# Antibody edits against nucleoid-associated protein GYA54_02330

The target is nucleoid-associated protein GYA54_02330 from Candidatus Kuenenbacteria.

Target sequence: MFGQIKDLYKLKQQAGQLQAMLKDETATAENGGVKITMNGNQEVIGVEINPDLPKEQQEKYLKEAFNEAVKKVQRLMAEKMMGMQ

Starting antibody Fv, numbered sequentially along each chain: VH: EVQLVQSGAEVKKPGASVKVSCKASGYTFTVSHIHWVRQAPGQGLEWIGGIDPAKGKTKYRQKFQGRVTMTADTSTSTVYMELSSLRSEDTAVYYCARESIMVTPNGPTLTFDVWGQGTLVTVSS VL: DVQVTQSPSSLSASVGDRVTITCRSSQSIEGLLGNLFLSWYLHKPGKAPQLLIYEASKLYSGVPDRFSGSGSGTDFTLTISSLQPEDFATYYCMQATPDGRTFGQGTKVEIK

Every structure and every gain, loss or tie described here is computed rather than measured.

## Heavy-chain T30Q and light-chain S28R

Heavy-chain Thr30 grazes target Lys72, and light-chain Ser28 makes a backbone hydrogen bond to target Gln85. With both edits, computed binding holds level, so the starting design remains the parent, the best design so far.

Gln30 rests against target Glu68, but heavy-chain Thr28 stops doing so, which may be an even trade. Arg28 keeps the backbone bond.

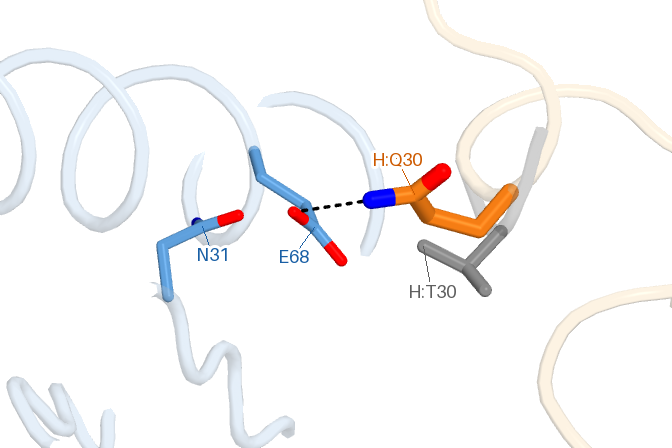
Heavy-chain T30Q, with the old side chain gray, the new one orange, and target Asn31 and Glu68 blue. Here and below, any dashes link polar atoms that lie close in one sampled model; the text counts only contacts that most of the models share.

## Light-chain L33Y

Light-chain Leu33 lies against target Leu11 and Met81. Tyrosine leaves the modelled interaction about the same and is not kept.

The ring contacts target Gln14, Ala15, Leu18 and Met81 while leaving Leu11. This patch seems to accept a larger residue without rewarding it.

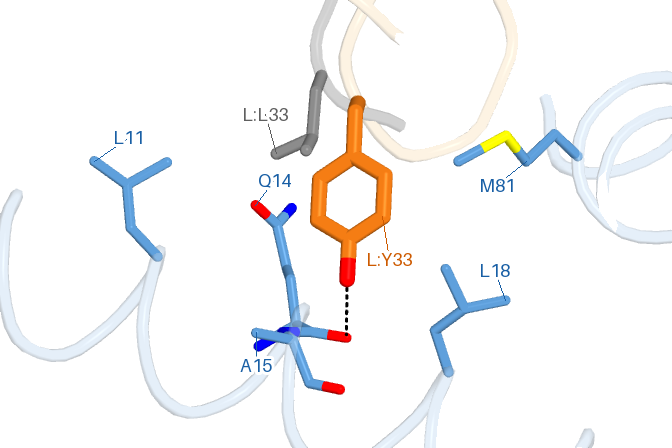
Light-chain L33Y among target Leu11, Gln14, Ala15, Leu18 and Met81.

## Heavy-chain A54D and T109V

Heavy-chain Ala54 just reaches target Lys72, while Thr109 has no lasting target contact. The variant brings a predicted gain and becomes the parent.

Asp54 forms a salt bridge with Lys72, and neighbouring heavy-chain Lys55 hydrogen-bonds to the backbone of target Thr26. Val109 makes no steady contact. The new polar contacts are the likelier cause, although the edits are not tested separately.

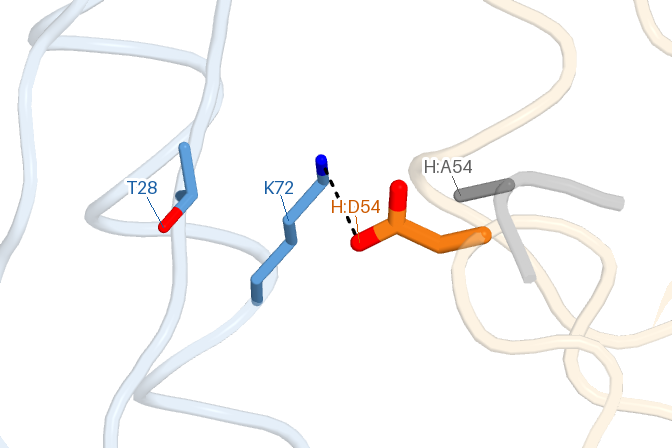
Heavy-chain A54D with target Thr28 and Lys72.

## Heavy-chain S32E and light-chain I29V

Heavy-chain Ser32 brushes target Arg75, as light-chain Ile29 does target Gln85. Computed binding goes up, and both edits carry forward.

Glu32 forms a salt bridge with Arg75, which also no longer sits close to the like-charged light-chain Arg101. Val29 has no regular target contact. Better charge balance around Arg75 plausibly explains the pair's result.

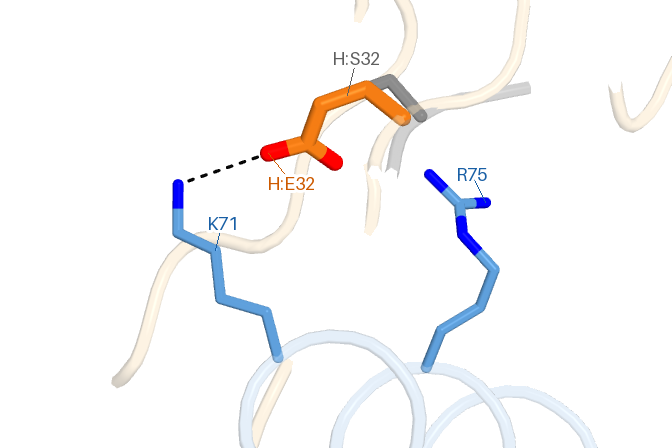
Heavy-chain S32E beside target Lys71 and Arg75.

## Light-chain S28Q

In the current parent, light-chain Ser28 only skims target Gln85. Glutamine is predicted to be neutral, so serine stays.

Gln28 finds no steady partner on the target. Together with the earlier arginine, this suggests that the side chain here matters little.

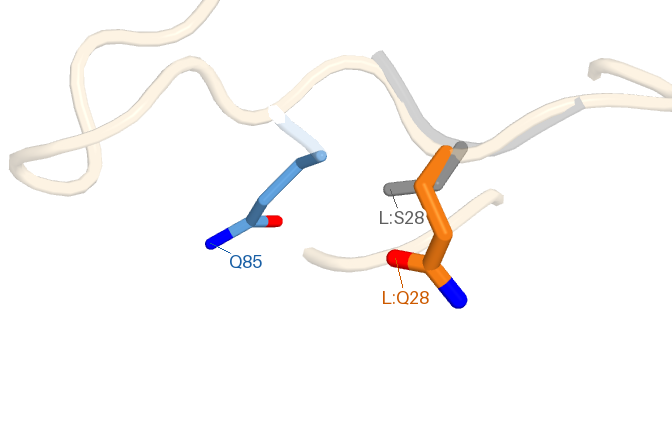
Light-chain S28Q with target Gln85.

## Heavy-chain V103S and light-chain A96L

Heavy-chain Val103 has marginal contact with target Gln74, and light-chain Ala96 with target Met82. By the model, the variant is about as likely to bind as the parent, which is retained.

Ser103 stays peripheral, while Leu96 settles against Met82. Leucine suits methionine chemically, but the added packing brings no evident benefit in this pair.

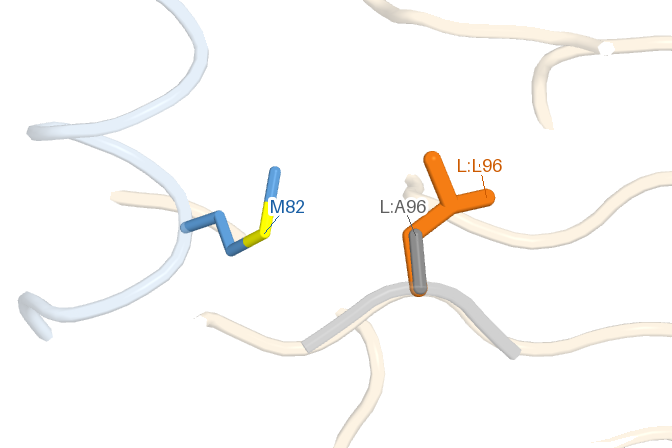
Light-chain A96L beside target Met82.

## Heavy-chain V31K and V103Q

Heavy-chain Val31 sits against target Glu68 and Lys71, and Val103 grazes target Gln74. The result is a large predicted loss, and both edits are dropped.

Lys31 keeps only a faint contact with Lys71, and heavy-chain Thr28 loses the hydrogen bond and packing it has with Glu68 in the parent. Gln103 remains marginal. Position 31 is therefore the main suspect: a long, positive side chain probably fits poorly where a compact valine lay beside a target lysine.

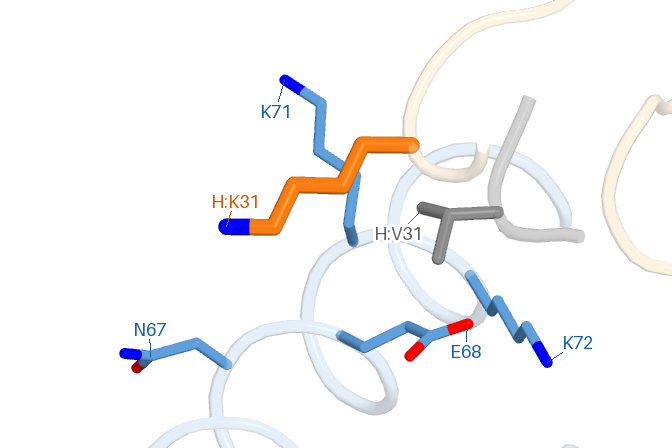
Heavy-chain V31K with target Asn67, Glu68, Lys71 and Lys72.

## Heavy-chain D54N and light-chain L32T

Heavy-chain Asp54 pairs with target Lys72. Light-chain Leu32 contacts target Gln14, Leu18, Met81 and Met84, and shares a backbone hydrogen bond with Met81. Computed binding hardly moves, and the parent stands.

Asn54 loses the salt bridge. Thr32 gives up Gln14 and Leu18 but adds a hydrogen bond to the Met81 backbone. Either the changes offset each other, or the bridge matters less than the A54D variant suggests.

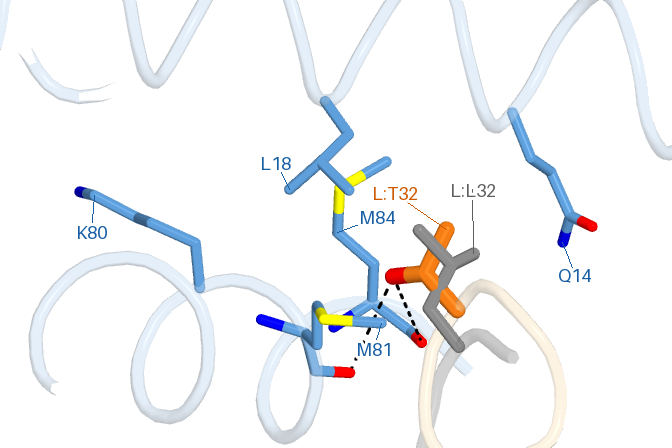
Light-chain L32T among target Gln14, Leu18, Met81 and Met84.

## Heavy-chain P108V and light-chain P98D

Heavy-chain Pro108 rests on target Ala78 and Met81, and light-chain Pro98 on target Met82. The modelled interaction is essentially unchanged, so both prolines stay.

Val108 covers target Met77 and Ala78, while Asp98 meets target Gly83. Contacts seem to shift along the helix without improving the fit.

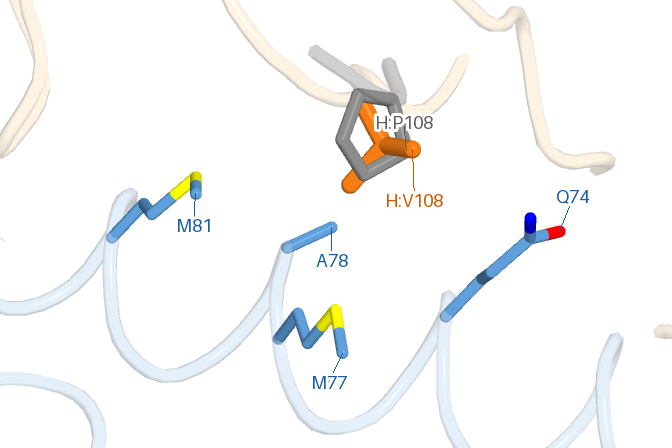
Heavy-chain P108V with target Gln74, Met77, Ala78 and Met81.

## Heavy-chain I101V

Heavy-chain Ile101, in CDR-H3, leans on target Gln74 and Arg75. Trimming it to valine is predicted to stabilize the complex, giving a new parent.

Val101 keeps both contacts and adds a backbone hydrogen bond to target Lys71. This lone edit accounts for the gain, perhaps because a smaller branched side chain lets the loop sit more comfortably against the helix.

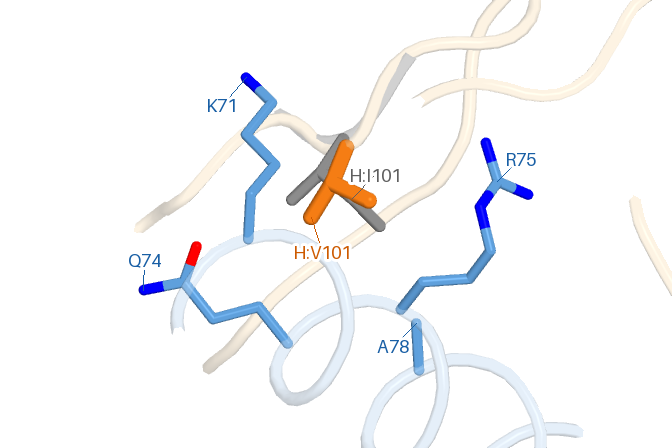
Heavy-chain I101V with target Lys71, Gln74, Arg75 and Ala78.

## Heavy-chain H33E and light-chain R101F

Heavy-chain His33 lies against target Arg75 and hydrogen-bonds to it, while light-chain Arg101 brushes target Met82. The modelled interaction gets weaker, and neither edit is kept.

Glu33 still touches Arg75 but loses the hydrogen bond and sits near target Glu79. Phe101 makes no steady contact, and heavy-chain Val101 loses its bond to target Lys71. Repulsion between the glutamates likely contributes: an acid placed near an arginine must also suit that arginine's neighbours.

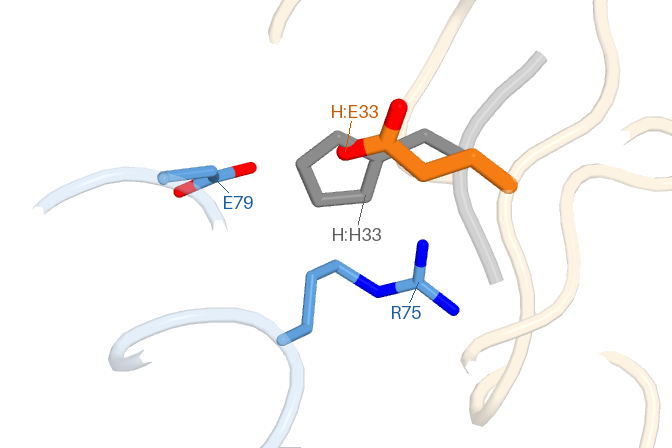
Heavy-chain H33E beside target Arg75 and Glu79.

## Heavy-chain T28S and light-chain A96Q

Heavy-chain Thr28 touches and hydrogen-bonds to target Glu68, and light-chain Ala96 just reaches target Met82. No clear change is predicted, so the parent remains.

Ser28 preserves both interactions, suggesting that the hydroxyl matters more than threonine's methyl group. Gln96 packs against Met82, like leucine before it, with no apparent benefit.

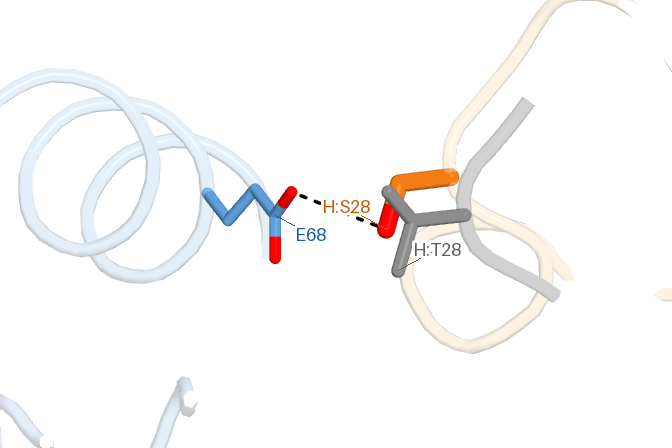
Heavy-chain T28S beside target Glu68.

## Light-chain L32P and N35A

Light-chain Leu32 contacts target Gln14, Leu18, Met81 and Met84 and bonds to the Met81 backbone, while light-chain Asn35 skims Met81. By the model, this variant is more likely to bind, and it becomes the parent.

Pro32 keeps the packing but, lacking an amide hydrogen, loses the bond. Ala35 stays peripheral. Light-chain Leu33 moves from target Met81 to Ala15 and Leu18, gaining a backbone hydrogen bond to Gln14. The pair may reshape CDR-L1 favorably. Heavy-chain Val101 also loses its bond to target Lys71, so that bond appears dispensable.

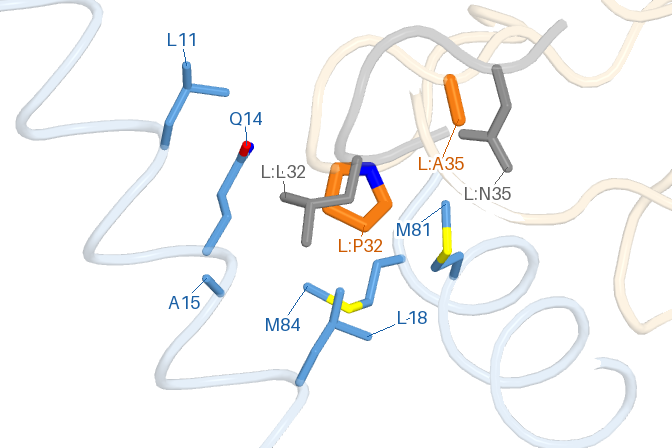
Light-chain L32P and N35A among target Leu11, Gln14, Ala15, Leu18, Met81 and Met84.

## Heavy-chain N106S

Heavy-chain Asn106 has only slight contact with target Met81. Computed binding stays level, and asparagine is retained.

Ser106 is just as peripheral, which probably explains the tie.

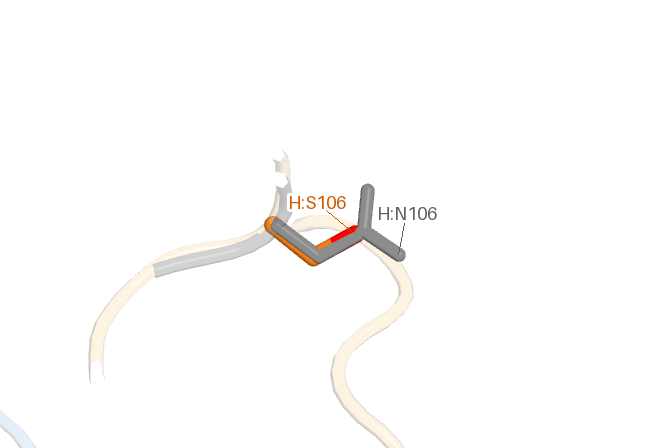
Heavy-chain N106S, with no target residue near enough to draw.

## Light-chain V29F and P32M

Light-chain Val29 grazes target Gln85, and Pro32 lies against target Gln14, Leu18, Met81 and Met84. The pair is predicted neither to stabilize nor to destabilize the complex, and is set aside.

Phe29 remains marginal. Met32 adds target Gln17 and Met21 and restores the backbone bond to Met81, while light-chain Leu33 shifts from target Leu18 back to Met81. The contacts do not clearly explain why this wider footprint earns nothing.

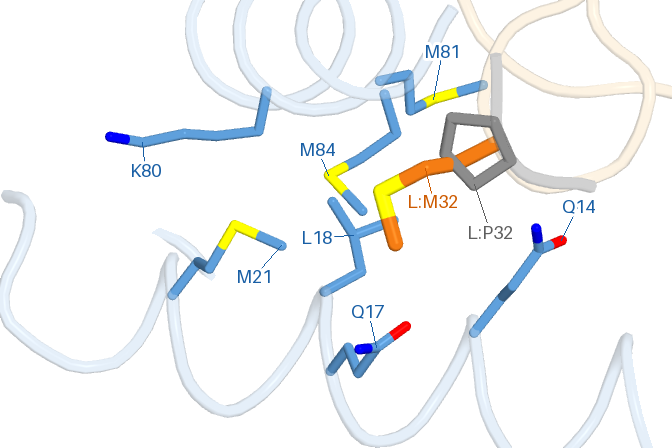
Light-chain P32M among target Gln14, Gln17, Leu18, Met21, Met81 and Met84.

## The final design

The best design carries heavy-chain S32E, A54D, I101V and T109V with light-chain I29V, L32P and N35A. It shows a large predicted gain over the start, and its interface is modelled with confidence.

Final sequence: VH: EVQLVQSGAEVKKPGASVKVSCKASGYTFTVEHIHWVRQAPGQGLEWIGGIDPDKGKTKYRQKFQGRVTMTADTSTSTVYMELSSLRSEDTAVYYCARESVMVTPNGPVLTFDVWGQGTLVTVSS VL: DVQVTQSPSSLSASVGDRVTITCRSSQSVEGPLGALFLSWYLHKPGKAPQLLIYEASKLYSGVPDRFSGSGSGTDFTLTISSLQPEDFATYYCMQATPDGRTFGQGTKVEIK

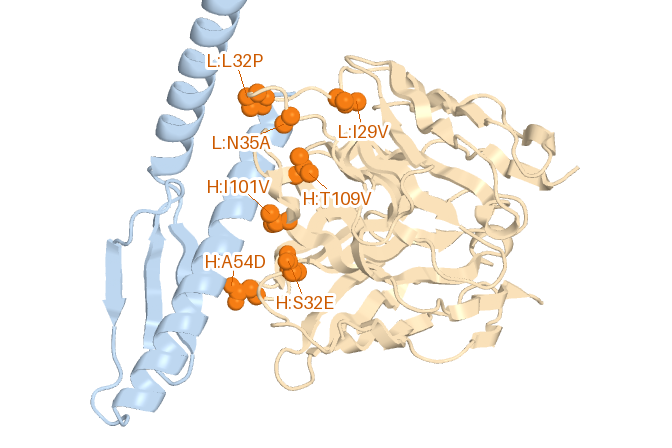
The final complex, with the target pale blue, the binder pale orange and side chains that differ from the start as orange spheres.

## What this target wants from a binder

Along the target's charged helical stretch, the predictions favor well-placed polar partners on the heavy chain: a hydroxyl at position 28 for target Glu68, Glu32 for target Lys71 and Arg75, and His33 and Glu99 for Arg75. Heavy-chain Asp54 pairs with target Lys72, though that bridge may be replaceable. Compact valines suit heavy-chain positions 31 and 101.

Around target Leu18, Ala78, Met81, Met82 and Met84, the predictions favor nonpolar packing, supplied by heavy-chain Pro108 and Leu110 and light-chain Pro32, Leu33, Phe37 and Pro98. Several of these positions tolerate substitutes, and extra bulk brings no predicted gain.

Judging from paired edits, the things to avoid are a long, positive side chain at heavy-chain position 31 and an acid at heavy-chain position 33, beside target Glu79.